Design review of a nanobody against ribonuclease P protein

The target is the ribonuclease P protein component from the Patescibacteria group: MLPKKQRIKKGDFAELIRSGRSFYSPNLTLRAMKDNREVKTKSLMAVVVSKKVATKAVTRNFLKRRLKYALVKKSKELRNGFLIAFWLKKDLSKTKYADFEAEVVALLKQANLLNA

The starting binder is a nanobody of 125 residues: QVQLQESGGGLVQAGGSLRLSCTTSGFTISNADNSWFRQAPGEEREFVGAIIGGIGYTYYADSVKGRFTISRDNAKNTFYLQMNSLKTEDTAVYYCAARTDPRGPVDRPGYYSYWGQGTQVTVSS

Predicted starting complex, target first:
Amino acid sequence: MLPKKQRIKKGDFAELIRSGRSFYSPNLTLRAMKDNREVKTKSLMAVVVSKKVATKAVTRNFLKRRLKYALVKKSKELRNGFLIAFWLKKDLSKTKYADFEAEVVALLKQANLLNA
Amino acid sequence: QVQLQESGGGLVQAGGSLRLSCTTSGFTISNADNSWFRQAPGEEREFVGAIIGGIGYTYYADSVKGRFTISRDNAKNTFYLQMNSLKTEDTAVYYCAARTDPRGPVDRPGYYSYWGQGTQVTVSS
């Protein structure tokens, strides 16, 4: 679970949709922008799994938990001061976690969101 | 080479509907932000709406929200503007636009590299 302090709030999410930059992989979309409203703090995050990706709520919650877990594992390596959101494009409930995590990490690197 | 071409414009009575199409080539439509803008005579180009690449989220100007709907057909490399409950103030040249490296606000024309030629929509009372 993402800590409450690291969750994107409604108004910030709307601005991320309007002005963020997108990065694409086969199964994920990452969208990110600098958080220009505040003093440098930990990056805020959101994960999205829509009904179009998985119709059952239990499946959506499972996929959200896996994506959040991958993000928490990388939280110490994340750069501060960003709004970061992930959208899952396909039902990956039968995909090996290691492959899933590798795709998340690749997007974070592509977006230059990891500390050197 | 990236190309965009609008079609479906014309004359319609107020309260009516029109569907515009933007046929594209030279990029993967699902990995691009695809937008509609419009321009009435003597006015600046105005944002109408967009469909965000990868996620399919749609974003609309307040003046058209609830009346206009953007969709896309990835297999046909085409995105659409369904315009319902048309008003005389919707009269304009409508342009489709795309950006393949989305940076900055989706609702500003200066952040788009690729444009169609425009199609006239005229709403009569």
């Amino acid at each position: 679970m993402l800590p409450k302090k690291q969750r994107i709030k409604k108004g910030d999410f709307a601005e991320l949709i309007r002005s963020g930059r997108s990065f694409y992989s086969p199964n994920l979309t990452l969208r990110a922008m600098k958080d220009n409203r505040e003093v440098k703090t930990k990056s805020l995050m959101a994960v999205v799994v829509s009904k179009k990706v998985a119709t059952k709520a239990v499946t959506r919650n499972f996929l959200k938990r896996r994506l959040k877990y991958a993000l928490v594992k990388k939280s110490k390596e994340l750069r501060n001061g960003f709004l970061i959101a992930f959208w899952l494009k396909k039902d990956l409930s039968k995909t090996k976690y290691a492959d899933f995590e590798a795709e998340v990490v690749a997007l974070l690197k592509q977006a230059n969101l990891l500390n050197a | 080479q990236v190309q965009l071409q609008e079609s479906g414009g014309g004359l319609v009575q107020a309260g009516g509907s029109l569907r515009l199409s933007c046929t594209t080539s030279g990029f993967t439509i699902s990995n691009a932000d695809n937008s509609w803008f419009r321009q009435a005579p003597g006015e600046e180009r105005e944002f109408v709406g967009a469909i965000i690449g990868g996620i399919g989220y749609t974003y609309y100007a307040d003046s058209v929200k609830g009346r206009f709907t953007i969709s896309r057909d990835n297999a046909k490399n085409t995105f659409y503007l369904q315009m319902n409950s048309l008003k005389t103030e919707d009269t304009a040249v409508y342009y489709c636009a795309a950006r393949t490296d989305p940076r900055g606000p989706v609702d500003r024309p200066g952040y788009y590299s690729y444009w169609g030629q425009g199609t006239q929509v005229t709403v009569s009372s």

The site combines a helical stretch of the target (Phe13, Ala14, Ile17, Arg18, Ser19) with strand residues Tyr24, Thr29, Arg31 and Trp87 and the loop residue Lys89, so hydrophobic and positively charged groups lie side by side. Numbering is sequential along each chain and follows no antibody scheme. All structures and binding outcomes here are computational estimates, and none has been measured.

At the start, the binder's CDR1 places Asn31 against target Tyr24. In CDR2, Ile55 rests on target Thr29 and Trp87, Tyr57 on target Ile17, and Tyr59 on target Arg18. CDR3 meets the same arginine with Pro105, Val106 and Asp107, and reaches target Arg21 with Asp101 and Arg103. Each round modifies the best design so far, called the working design.

Round 1 combines G54R in CDR2 with D101Y in CDR3, and predicted affinity is essentially unchanged. Binder Gly54 only grazes target Tyr24, Thr29 and Lys89. The arginine lies against Tyr24 but brings its positive charge close to that of Lys89. Binder Tyr101 gives up the aspartate's salt bridge to target Arg21 and finds no stable partner. Gains and losses may cancel, and neither substitution is kept.

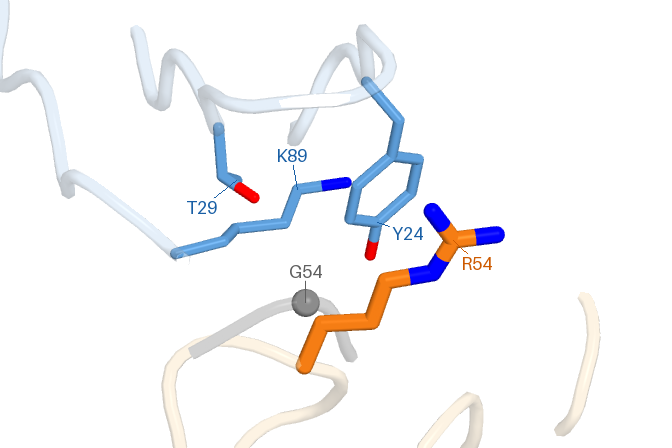
G54R beside target Tyr24, Thr29 and Lys89, with the old side chain in gray, the new one in orange and target residues in blue. Dashes in these pictures mark polar contacts in a single prediction; the description keeps to bonds found in a majority of the models.

Round 2 makes G53V and Y59S in CDR2, with a negative predicted effect. Beforehand, binder Gly53 is at the fringe of target Tyr24 and Thr29, and binder Tyr59 leans on target Arg18. The variant cannot be placed reliably, so its contacts are unknown. A branched valine may crowd the loop, or serine may offer the arginine too little surface. Both are discarded.

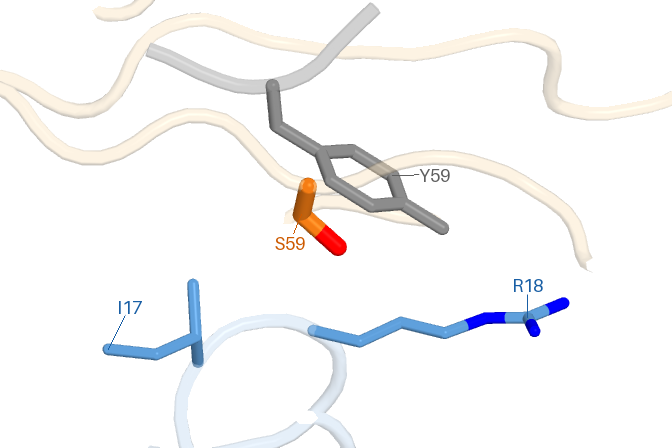
Y59S with target Ile17 and Arg18.

In round 3, N31D in CDR1 and R103T in CDR3 lower predicted affinity. Binder Asp31 keeps only marginal contact with target Tyr24, where the asparagine sat against the ring. Binder Thr103 still touches target Arg21 and removes a pairing of like charges, which would ordinarily help. That makes the looser contact at Tyr24 a plausible cause, though neither change is tested alone. The starting sequence remains the working design.

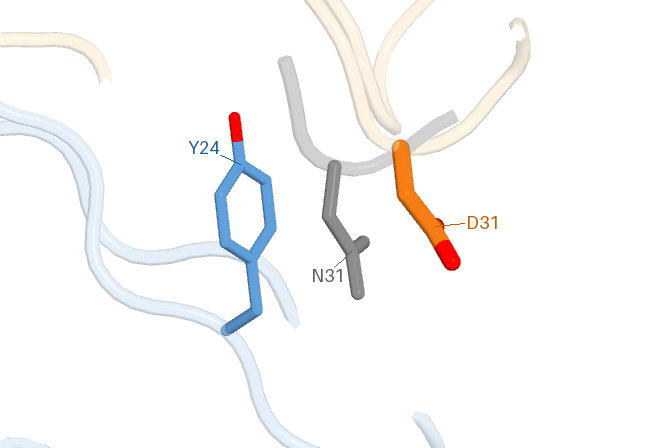
N31D with target Tyr24.

Round 4 pairs N31Q with G54D, and predicted affinity is higher. The longer binder Gln31 stays against target Tyr24 and adds a hydrogen bond to it involving the backbone. Binder Asp54 turns the glycine's glancing approach into packing against target Tyr24 and Thr29, a hydrogen bond to Thr29 and a salt bridge with Lys89. A short carboxylate suits a spot where a hydroxyl and an amine lie close together. Both substitutions enter the working design.

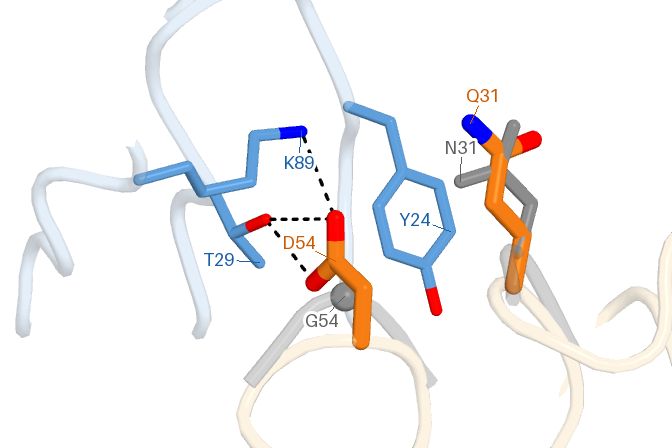
G54D and N31Q with target Tyr24, Thr29 and Lys89.

Round 5 tries I52E in CDR2, and the predicted effect is strongly negative. Binder Ile52 makes only light contact with target Ile17 and Arg31, and the glutamate variant yields no dependable model of the complex. Although a nearby arginine might seem to invite an acid, the likely cost is placing a charge where a hydrophobic side chain supports the loop or faces Ile17. Isoleucine stays.

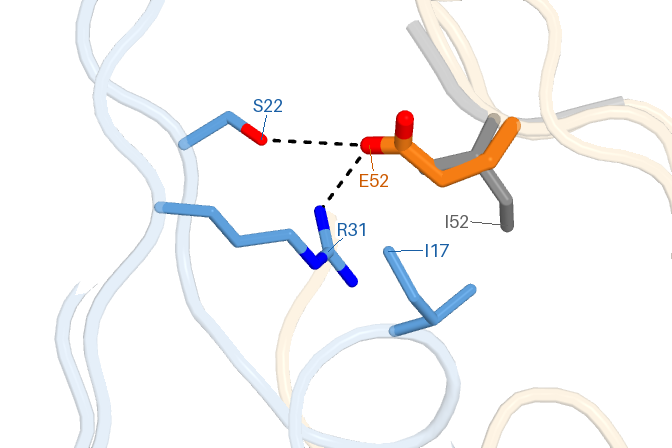
I52E with target Ile17, Ser22 and Arg31.

With Y57R and Y59E in round 6, predicted affinity is much lower. In the working design, binder Tyr57 lies against target Phe13, Ile17 and Trp87, while binder Tyr59 lies along target Arg18. How the variant would sit is uncertain. Replacing both rings with charged groups probably disrupts CDR2's cover of this hydrophobic patch, but the loss cannot be assigned to either substitution. The pair is dropped.

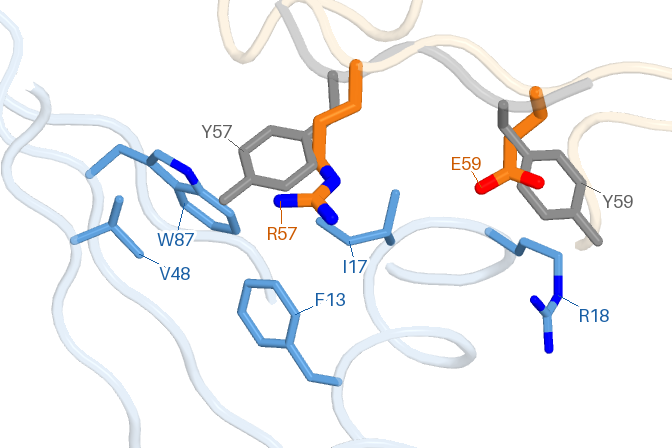
Y57R and Y59E with target Phe13, Ile17, Arg18, Val48 and Trp87.

Round 7 introduces D54G and G110S, which lower predicted affinity. Returning binder position 54 to glycine removes the hydrogen bond to target Thr29 and the salt bridge to target Lys89, and leaves little of the packing. Binder position 110, in CDR3, has no lasting target contact with either side chain. The aspartate is therefore the likelier source of the difference, and the working design is unchanged.

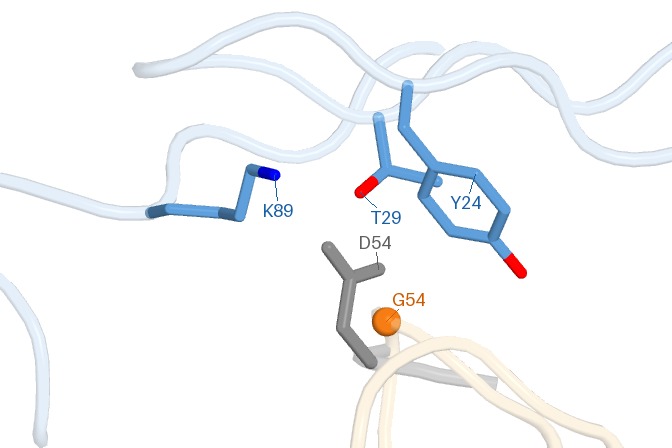
D54G with target Tyr24, Thr29 and Lys89.

In round 8, D33I in CDR1 has a large negative predicted effect. Binder Asp33 only brushes target Arg31, and isoleucine makes no persistent contact. Elsewhere, binder Gln31 loses its hold on target Tyr24 and binder Tyr57 leaves target Trp87, although binder Tyr59 gains contact with target Ile17. The aspartate may help shape the loops or offset the positive charge near Arg31, and it is retained.

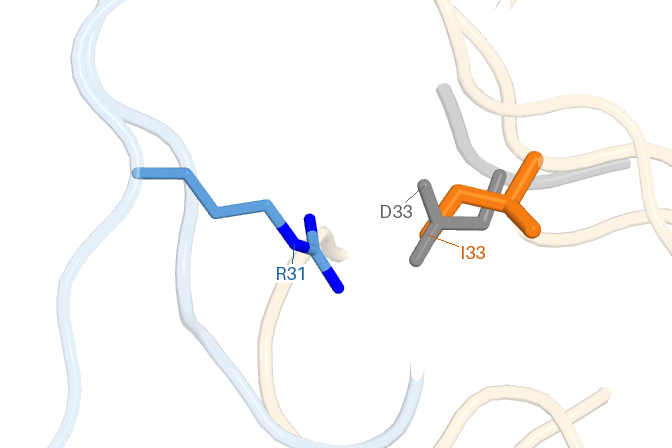
D33I with target Arg31.

Round 9 brings together Y59D in CDR2 and G104H in CDR3, and predicted affinity falls. Binder Asp59 remains against target Arg18 and adds a salt bridge. Binder His104 skims target Gly20, whereas the glycine skimmed Arg18 and Ser19. New contacts also link binder Ile52, Tyr60 and Pro102 to target Ile17, Arg18 and Ser22, respectively. However, binder Gln31 parts from target Tyr24, and binder Asp54 no longer packs against target Thr29. The interface seems to shift at a cost that the new contacts do not repay, and neither change is kept.

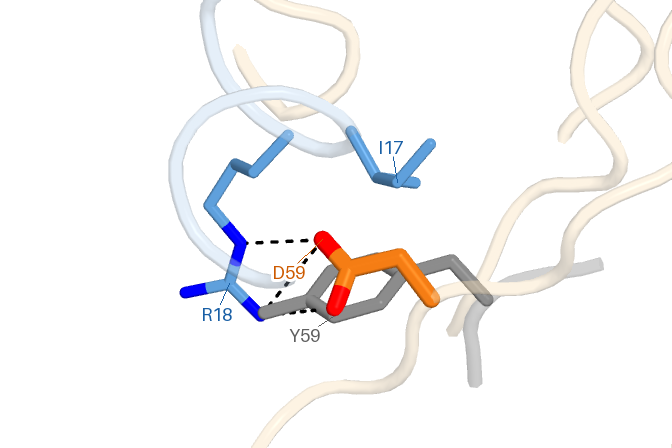
Y59D with target Ile17 and Arg18.

Round 10 tests A32L in CDR1, and the predicted effect is neutral. Neither alanine nor leucine engages the target consistently. Binder Gln31 again loses target Tyr24, and binder Asp54 its packing against target Thr29. Since those losses are tolerated here, they are unlikely to explain round 9 by themselves. The working design keeps alanine.

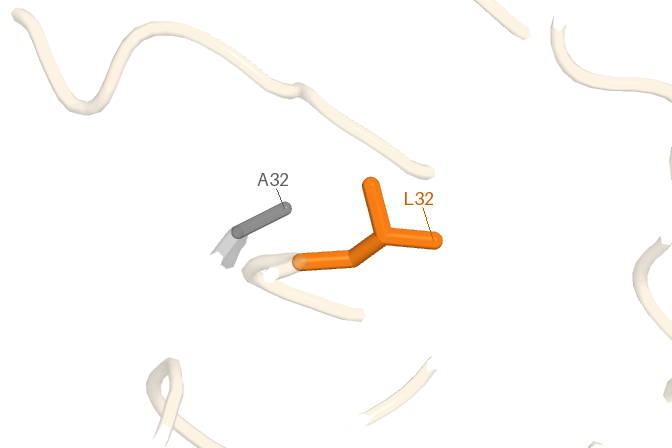
A32L, with no target residue near enough to be drawn.

Round 11 makes D54A alone, and predicted affinity is lower. Alanine still reaches target Tyr24 but cannot hydrogen bond to Thr29 or pair with Lys89. Binder Gln31 also loses its contacts with Tyr24, and the easing of a like-charge approach between binder Arg99 and target Arg31 does not make up the difference. This single substitution isolates the value of Asp54, probably through its carboxylate, and the aspartate stays.

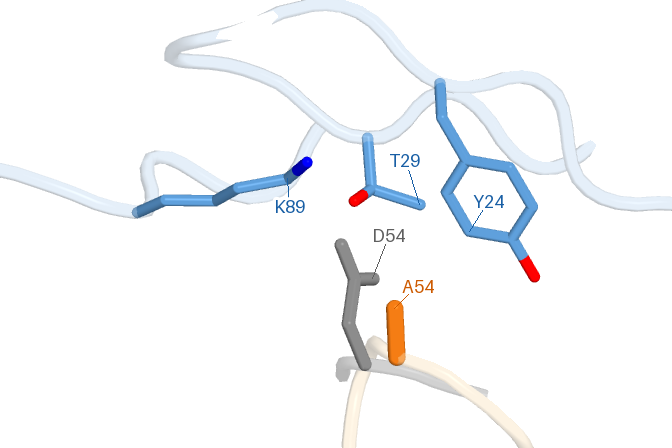
D54A with target Tyr24, Thr29 and Lys89.

In round 12, Y57N has a positive predicted effect. Binder Asn57 gives up the tyrosine's contact with target Phe13, still fits against Ile17 and Trp87, and forms a hydrogen bond to Trp87. The gain comes despite binder Gln31 releasing target Tyr24 and binder Asp101 losing its salt bridge to target Arg21. A small neutral amide appears to suit this spot, offering the tryptophan a polar partner without putting a charge on the hydrophobic patch. Y57N is carried forward.

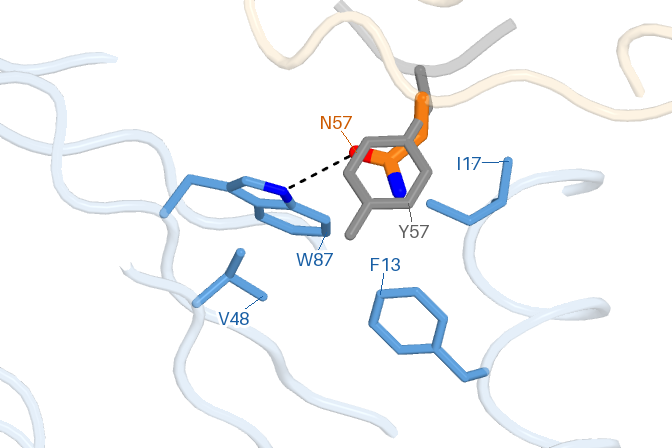
Y57N with target Phe13, Ile17, Val48 and Trp87.

Round 13 makes G53A, and predicted affinity is much higher. Binder Gly53 has no regular target contact in the working design, and alanine only just reaches target Tyr24, too little to explain so large a change. Its neighbor Ile52, however, now settles against target Ile17. Alanine restricts backbone motion and may hold CDR2 in a favorable shape. The valine of round 2 could have been too bulky for this, though it came with another substitution and in a different background. G53A joins the working design.

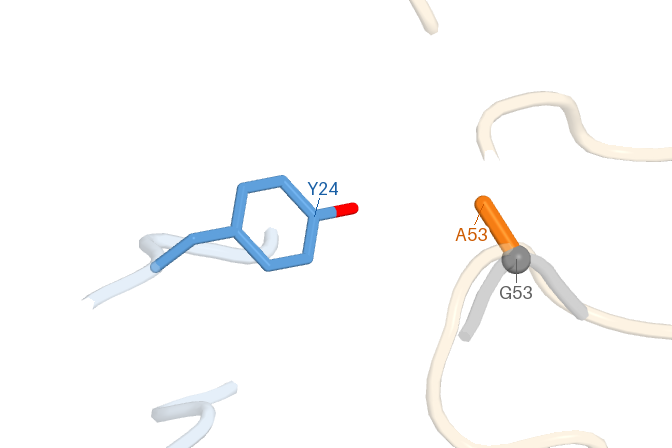
G53A with target Tyr24.

Round 14 places V106D in CDR3, and predicted affinity drops sharply. Binder Asp106 keeps the valine's packing and backbone-to-backbone hydrogen bond with target Arg18, and adds a salt bridge to it. Binder Gln31, Asp33 and Asp54 also gain contacts with target Tyr24, Arg31 and Thr29, respectively. Against that, binder Ile55 comes away from target Thr29, and binder Asn57 loses both its packing and its hydrogen bond with target Trp87. Those CDR2 contacts seem to be worth more than the added charge pairs. Valine is retained.

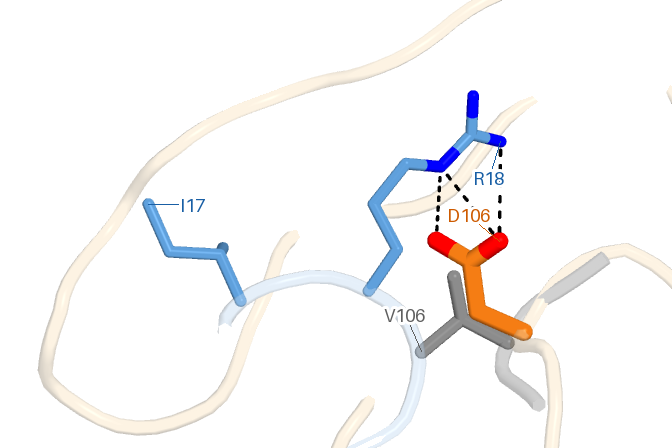
V106D with target Ile17 and Arg18.

In round 15, the predicted effect of I55L in CDR2 is strongly negative. Leucine rests on target Thr29 and Trp87 just as isoleucine does, but neighboring binder Asp54 loses its hydrogen bond to Thr29. Moving the side chain's branch point may alter how the loop seats, although the contacts only partly account for a loss this large. The substitution is not kept.

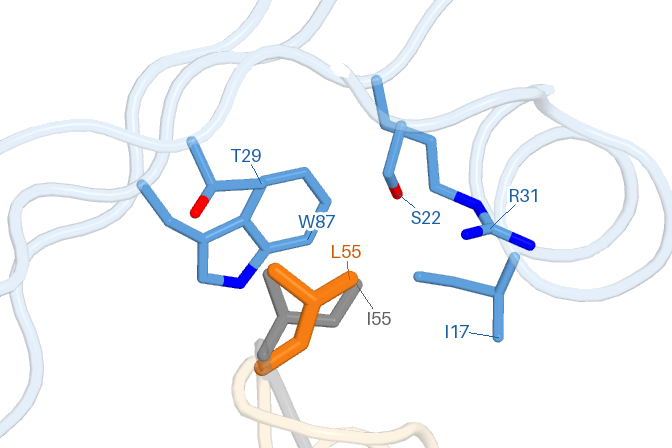
I55L with target Ile17, Ser22, Thr29, Arg31 and Trp87.

The best design overall is the one from round 13. It carries N31Q, G53A, G54D and Y57N, its interface is modelled with confidence, and its predicted affinity is much higher than that of the start.

Its sequence is: QVQLQESGGGLVQAGGSLRLSCTTSGFTISQADNSWFRQAPGEEREFVGAIIADIGNTYYADSVKGRFTISRDNAKNTFYLQMNSLKTEDTAVYYCAARTDPRGPVDRPGYYSYWGQGTQVTVSS

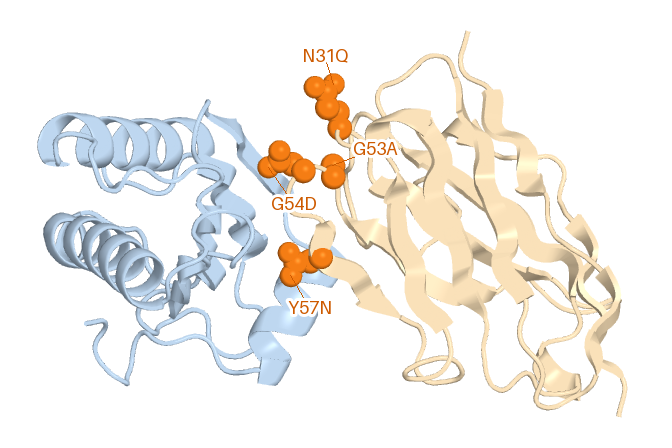
The final complex, with the target in pale blue, the binder in pale orange and side chains that differ from the start as orange spheres.

For this target, the predictions favor a closely fitted CDR2. That means hydrophobic Ile52 against target Ile17, a small alanine at binder position 53, and Asp54 lying against target Tyr24 while bonding to Thr29 and Lys89. It also means beta-branched Ile55 on target Thr29 and Trp87, and a compact amide at binder position 57 to hydrogen bond with that tryptophan. Target Arg18 is the other anchor, held by binder Tyr59, Pro105, Val106 and Asp107 through packing, a backbone hydrogen bond and a salt bridge. In CDR1, Asp33 is preferred to isoleucine despite its slight contact, while the separate value of Gln31 is unproven.

The predictions argue against adding acids simply because the site is basic. Aspartate helps at binder position 54, where it has specific partners, but every variant with a new acid at binder position 31, 52, 59 or 106 fares worse, whether alone or with another substitution. They also argue against disturbing the fit around target Thr29 and Trp87, even by a change as mild as isoleucine to leucine.